Designing a minibinder against a NIPSNAP family protein

The starting design is a 76-residue minibinder that lays two helices and their connecting loop against the target, a NIPSNAP family protein from an Acidimicrobiaceae bacterium.

Target sequence: MMTTQLRRYDIADKAGLDRLVAWFPKLIPVREKYGFSVDWAFADYEHLQFIWSVSHDGDFDAAMVEYDPSPERAEAFAGFDNPITGMKVGFVDRVV

Starting binder sequence: MSEEERERREKAARVREVVERALSNPFGDAYEFEELRRKLRSYLRAGLLTRREYRRYMREARRRFREYQRRVRRRR

Predicted starting complex, target first:
């Protein structure tokens, strides 16, 4: 069973969104190492939002428990000037 | 102490670091609280937090959420 989480970020400014866009590919292989798939990611410059989807074919929360404290995740975020000012996260059902 | 027990203790220590970092700043959105609650429950089920640690972190998270709610109401 594929479990899908939608993540929606508010971003401080255009420069912050640029930084997140440039940095984001560094996170993808870390997520994959822990069994996640990054389905898609979009930067909305009109509304300063970054919106992306991550899925897991199995126990999503068990994978999260391994990923969150992982040294690979910590390394990916090391030195990243994080521009996120708000975050909405939830599990969603795929329509198409 | 067995290798497996050592590894579990080290992972639990890293989990505590993750939680404490999440709690180090005021919430910027109500959904940050909901995400943290879900994570705390998962860590407890996995044996990476004791019941005492879980209750302590939940109290702090709820306190931060009440602070967030007060800030939102004042802006209105």
């Amino acid at each position: 069973m594929m479990t899908t989480q939608l993540r929606r970020y508010d971003i401080a400014d255009k420069a912050g969104l640029d930084r997140l866009v440039a940095w984001f590919p560094k996170l993808i292989p870390v997520r994959e190492k822990y069994g996640f798939s990054v389905d898609w990611a979009f930067a909305d410059y009109e509304h300063l939002q970054f919106i992306w989807s991550v899925s897991h074919d199995g126990d999503f929360d068990a994978a999260m428990v391994e990923y969150d404290p992982s040294p690979e995740r910590a390394e990916a975020f090391a030195g990243f000037d994080n521009p996120i000012t708000g975050m909405k996260v939830g599990f969603v059902d795929r329509v198409v | 102490m067995s290798e497996e027990e050592r590894e579990r203790r080290e992972k639990a220590a890293r989990v505590r670091e993750v939680v404490e970092r999440a709690l180090s700043n005021p919430f910027g959105d109500a959904y940050e609280f909901e995400e943290l609650r879900r994570k705390l429950r998962s860590y407890l089920r996995a044996g990476l937090l004791t019941r005492r640690e879980y209750r302590r972190y939940m109290r702090e998270a709820r306190r931060r959420f009440r602070e967030y709610q007060r800030r939102v109401r004042r802006r209105r």

On the binder's first helix, Arg14, Val15 and Val18 gather around the target's loop residue Pro69, while Lys11 pairs with target Glu66. Asp29, in the binder's connecting loop, pairs with target Lys88. The second helix crosses a strand and a helix of the target, with binder Glu35, Arg38 and Lys39 forming salt bridges to target Arg7, Asp61 and Asp68, respectively. Binder Tyr43 also hydrogen-bonds to that Asp68.

All structures and effects described here come from a structure prediction model, and real binding may differ. Each step makes substitutions in the binder and compares the result with the baseline, the best design so far.

Step 1. Predicted affinity for the variant with Ser42 to Arg and Arg45 to Asn falls sharply. Both positions lie on the second helix, where Ser42 grazes target Asp61, Met64 and Val65, and Arg45 grazes Asp61. The variant has no reliable modelled placement. A long arginine may not fit where serine did, but the two effects cannot be separated.

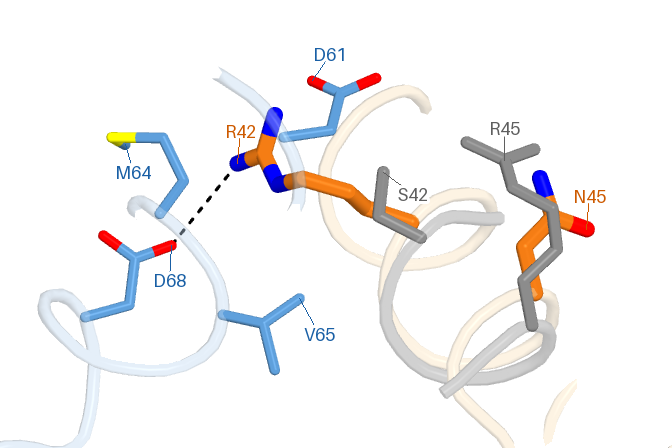
Ser42 to Arg and Arg45 to Asn near target Asp61, Met64, Val65 and Asp68, with old side chains gray, new ones orange and target residues blue. Dashes in these pictures mark polar contacts in a single prediction; the description keeps to bonds found in a majority of the models.

Step 2. Probably, Glu32 to His with Glu35 to Asp leaves the binder holding the target about as tightly. On the second helix, His32 loses most of the contact with target Met87. The shorter Asp35 still meets target Val89 but gives up the salt bridge to Arg7, which suggests that this bridge is dispensable. The baseline stands.

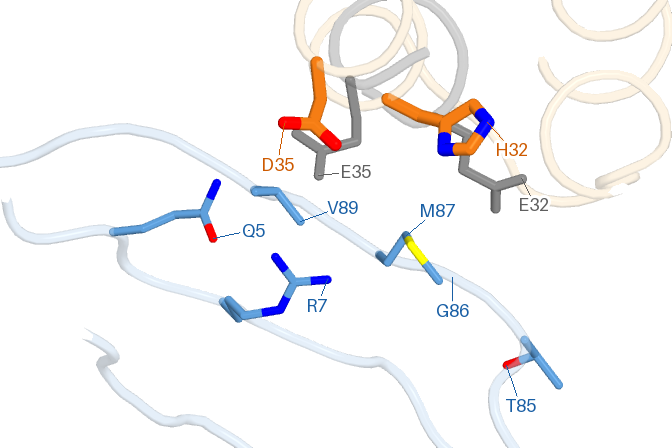
Glu35 to Asp and Glu32 to His, with target Arg7, Met87 and Val89.

Step 3. One would expect the variant with Lys11 to Tyr and Glu35 to Ala to bind about as tightly as the baseline. The binder shifts, and Tyr11 trades a salt bridge with target Glu66 for packing against Pro69 and Pro71. Ala35 only brushes target Val89. Again glutamate seems unnecessary at position 35, although the tyrosine could be masking a loss. Neither substitution is kept.

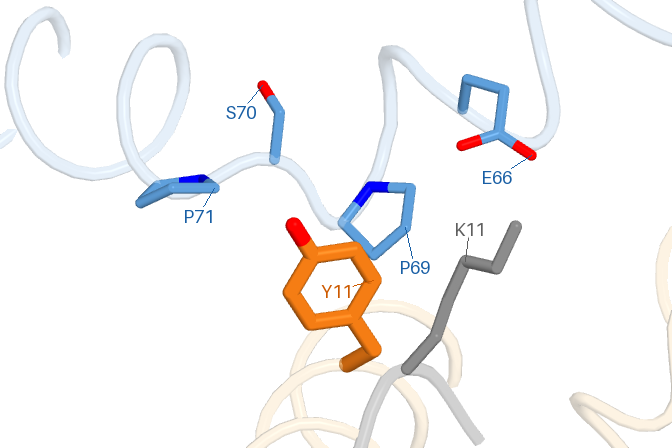
Lys11 to Tyr beside target Glu66, Pro69 and Pro71.

Step 4. Bearing Arg38 to Asn and Tyr43 to Phe, the binder is predicted to bind with roughly unchanged strength. Asn38 leaves target Asp61 and Phe91 for Val89. Phe43, lacking the hydroxyl that bonded to target Asp68, rests on Met64 and Val65. The binder docks differently, so this says little about what the lost bonds contribute in the original arrangement. The baseline is retained.

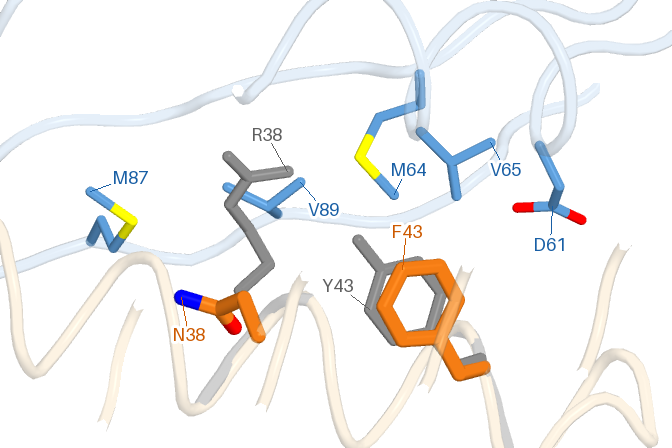
Arg38 to Asn and Tyr43 to Phe near target Asp61, Met64, Val65 and Val89, with the old binder laid onto the new pose.

Step 5. Predicted affinity for the variant with Gly28 to Ser and Arg45 to Asn stays about the same. In the loop, Ser28 adds a hydrogen bond to the backbone of target Thr85, while Asn45 makes no lasting contact. Neither is kept, but tolerance of Asn45 here points to Arg42 as the likelier cause of the drop in step 1.

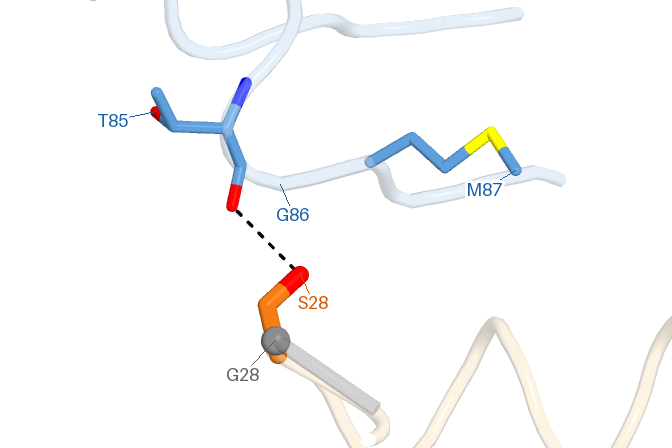
Gly28 to Ser beside target Thr85, Gly86 and Met87.

Step 6. Probably, Arg14 to Asn with Glu35 to Phe leaves the binder gripping the target more tightly. Asn14 preserves the packing and backbone hydrogen bond at target Pro69. Phe35 gives up the bridge to target Arg7 and spreads across Gln5, Met64, Val89 and Phe91. This largely nonpolar patch plausibly suits a ring better than a carboxylate, though the binder also shifts and neither substitution is tested alone. Both enter the baseline.

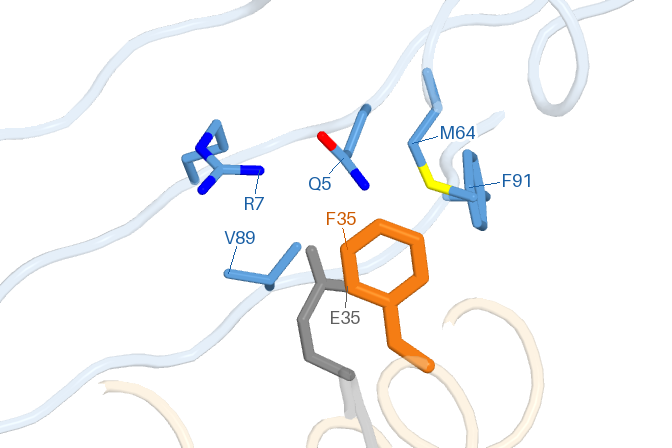
Glu35 to Phe among target Gln5, Arg7, Met64, Val89 and Phe91.

Step 7. One would expect the variant with Asn25 to Glu and Tyr43 to Phe to bind far more weakly than the baseline. Loop residue 25, formerly just touching target Ile84, now sets an acid against Thr85. Phe43 packs against target Val65 and Asp68 but cannot hydrogen-bond to the latter. Either change could be responsible, since Phe43 was tolerated only in the different arrangement of step 4.

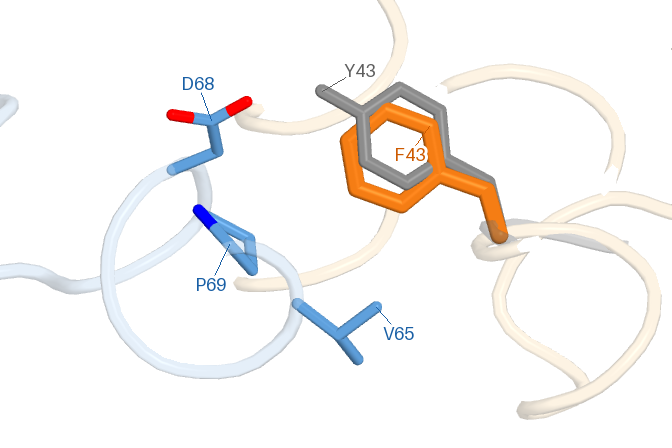
Tyr43 to Phe beside target Val65, Asp68 and Pro69.

Step 8. Bearing Phe35 to Leu and Arg38 to Gly, the binder is predicted to bind less strongly. Leu35 retains only target Val89 from the patch the ring covered. Gly38 loses both the salt bridge to target Asp61 and the packing on Phe91. Reduced coverage is a likely explanation, and glycine may also loosen the helix.

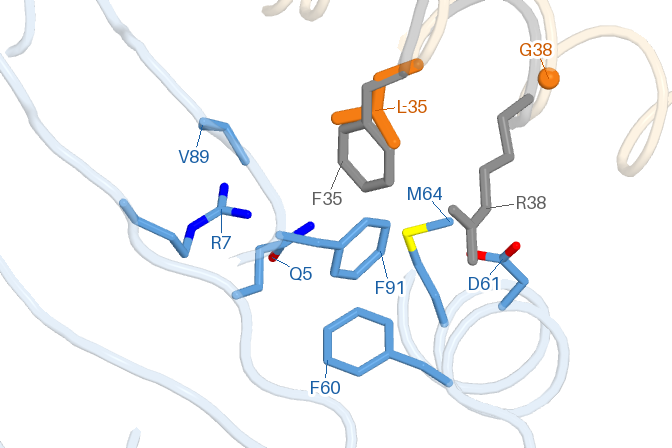
Phe35 to Leu and Arg38 to Gly, with target Asp61, Met64, Val89 and Phe91.

Step 9. Predicted affinity for the variant with Ala46 to Leu and Leu48 to Asp drops steeply. Both original residues lightly touch target Val65. Leu46, on the second helix, now meets target Ala62, while Asp48, in the following loop, sits near the like charge of target Glu66. Repulsion or added bulk may explain why the binder shifts and its Phe35 loses target Val89.

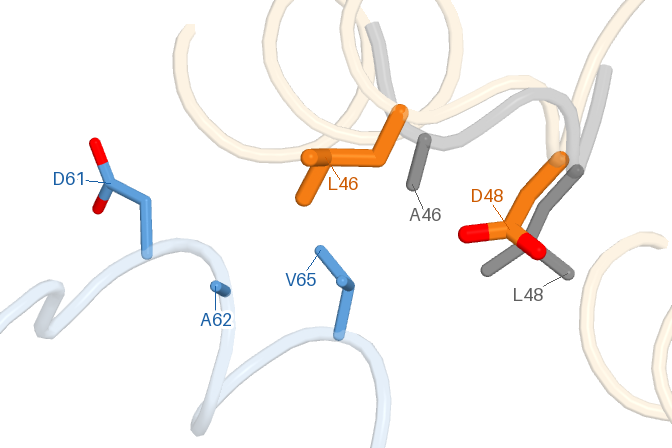
Ala46 to Leu and Leu48 to Asp near target Asp61, Ala62 and Val65, with the old binder laid onto the new pose.

Step 10. Probably, Tyr31 to Trp with Phe35 to Ala leaves the binder holding the target less tightly. Tyr31 lies along target Val89, Gly90 and Phe91, whereas Trp31 meets only Gly90. Ala35 is too small to do more than graze target Val89. Together, the substitutions uncover much of the nonpolar patch, which likely accounts for the loss.

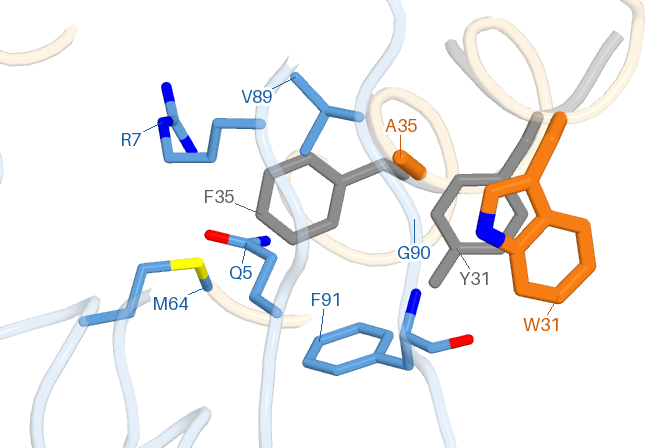
Tyr31 to Trp and Phe35 to Ala, with target Met64, Val89, Gly90 and Phe91.

Step 11. One would expect the variant with Val18 to Tyr and Lys39 to Ser to bind much more weakly than the baseline. Val18 sits just within reach of target Asp68 and Arg73, while Lys39 packs against target Met64 and pairs with Asp68. The variant cannot be placed with confidence, so crowding by tyrosine and loss of the lysine's contacts both remain possible causes.

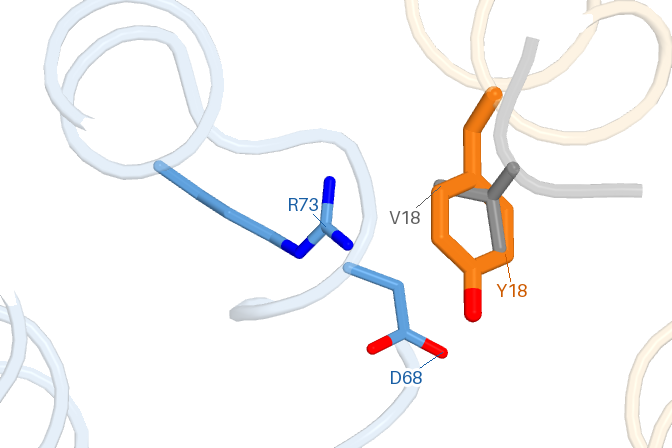
Val18 to Tyr beside target Asp68 and Arg73.

Step 12. Bearing Asn14 to Tyr and Arg38 to Tyr, the binder is predicted to bind far less strongly. Rigid rings replace both the residue bonded to the backbone of target Pro69 and the flexible cation paired with target Asp61. No dependable arrangement emerges, so there are no new contacts to explain the result.

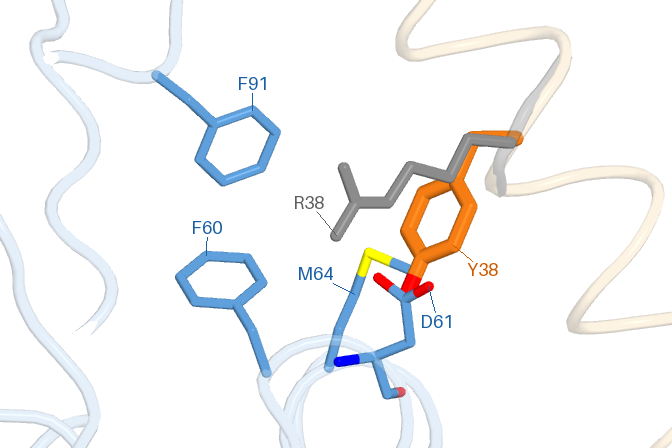
Arg38 to Tyr near target Phe60, Asp61, Met64 and Phe91, with the variant laid onto the earlier design's pose.

Step 13. Predicted affinity for the variant with Phe35 to Trp and Tyr43 to Asn goes down. Trp35 reaches the same target residues as phenylalanine. Asn43 loses the hydrogen bond and packing at target Asp68, and binder Lys39 slips off target Met64. The contacts implicate position 43, although the larger ring may also disturb its neighbours.

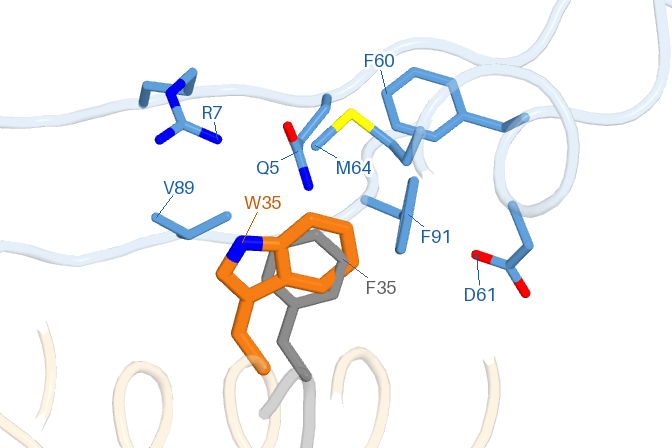
Phe35 to Trp among target Gln5, Met64, Val89 and Phe91.

Step 14. Probably, Asn14 to Arg with Asp29 to Thr leaves the binder less tightly bound. Arg14 makes the same contacts with target Pro69, and Thr29 packs against target Lys88, which Asp29 only skims in this baseline. Binder Glu32 loses its hydrogen bond to the backbone of that lysine. The local contacts give no clear explanation, and Asn14 may have contributed in step 6.

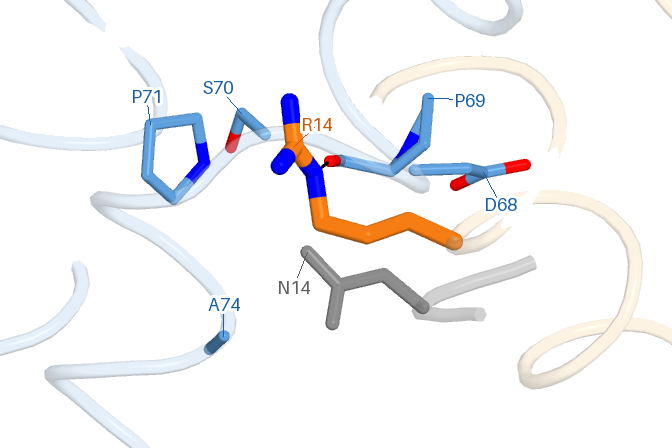
Asn14 to Arg beside target Asp68, Pro69 and Ser70.

Step 15. One would expect the variant with Val18 to Ile and Arg21 to Phe to bind more tightly than the baseline. On the first helix, Ile18 turns glancing contact with target Asp68 and Arg73 into packing. Phe21 covers target Asn82, Ile84 and Met87, where arginine hardly reached Asn82. Added nonpolar contact seems to outweigh the loss of binder Lys39's salt bridge to target Asp68. Both substitutions are carried forward.

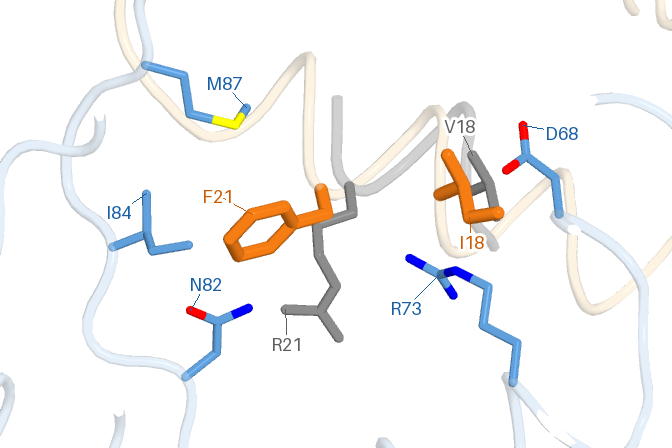
Arg21 to Phe and Val18 to Ile, with target Asp68, Arg73, Asn82, Ile84 and Met87.

Step 16. Bearing Glu10 to Arg and Asn25 to Lys, the binder is predicted to bind more strongly. Position 10 makes no persistent contact before or after. Asn25 rests on target Thr85 in this baseline, and the longer Lys25 extends that packing to Ile84 and Met87. Both substitutions also add positive charge, which may suit this acidic target. The pair joins the baseline.

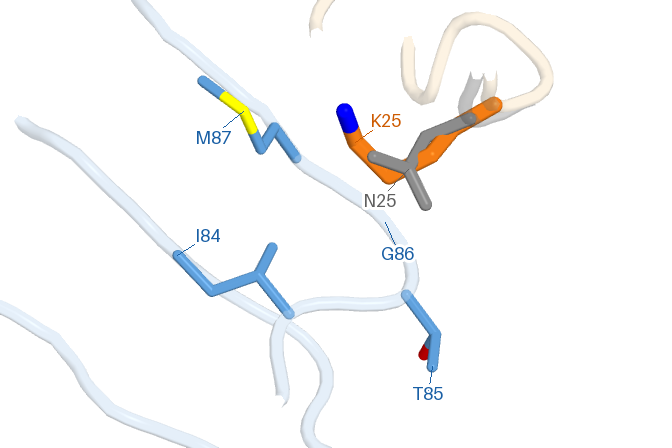
Asn25 to Lys along target Ile84, Thr85, Gly86 and Met87.

Step 17. Predicted affinity for the variant with Ile18 to Met and Glu32 to Gln falls sharply. Met18 still packs against target Asp68 and Arg73, and Gln32 against target Met87. Binder Lys25 exchanges packing on target Ile84 for a hydrogen bond to its backbone. Such small contact changes do not explain so large a loss.

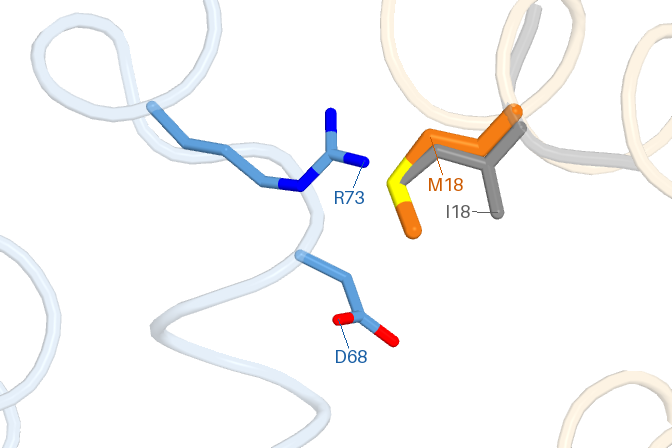
Ile18 to Met beside target Asp68 and Arg73.

Step 18. Probably, Ile18 to Met with Glu34 to Pro leaves the binder far less tightly bound. Met18 keeps the same partners, and position 34 stays clear of the target. Proline may distort the second helix, since binder Gly28 and Glu32 lose target Met87 and binder Phe35 loses target Phe60. Met18 is shared with step 17, which makes the flexible methionine suspect without isolating it.

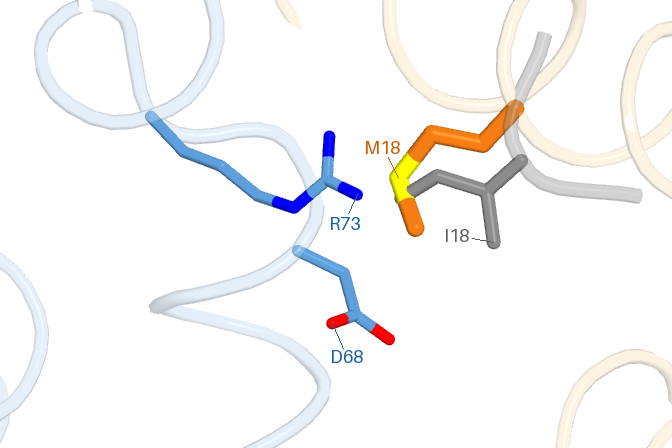
Ile18 to Met, with target Asp68 and Arg73.

The best design overall is the baseline reached in step 16. It carries Glu10 to Arg, Arg14 to Asn, Val18 to Ile, Arg21 to Phe, Asn25 to Lys and Glu35 to Phe. Its interface is modelled with confidence, and it is predicted to bind far more tightly than the starting design.

Final binder sequence: MSEEERERRRKAANVREIVEFALSKPFGDAYEFEFLRRKLRSYLRAGLLTRREYRRYMREARRRFREYQRRVRRRR

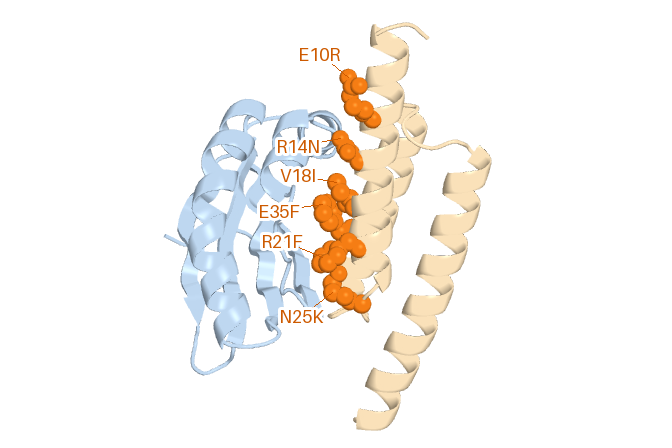
The final complex, with the target pale blue, the binder pale orange and side chains that differ from the start shown as orange spheres.

What this target wants is inferred from paired substitutions, so individual preferences are tentative. The predictions favor an aromatic ring at binder position 35, preferably phenylalanine, covering target Gln5, Phe60, Met64, Val89 and Phe91. Beside it, they favor keeping binder Arg38 paired with target Asp61, Lys39 against target Met64, and Tyr43 hydrogen-bonded to target Asp68.

Along the first helix and loop, they favor asparagine at 14 to bond to the backbone of target Pro69, isoleucine at 18 against target Asp68 and Arg73, phenylalanine at 21 by target Asn82, and lysine at 25 along target Ile84, Thr85 and Met87. Binder Gly28 adds a backbone hydrogen bond to that Met87.

The predictions argue against bulky residues at binder positions 42 and 46, acids at 25 and 48, tyrosine at 14, 18 and 38, methionine at 18, and proline within the second helix. Overall, they favor well-fitted nonpolar packing, supported by polar partners for the target's Asp61 and Asp68.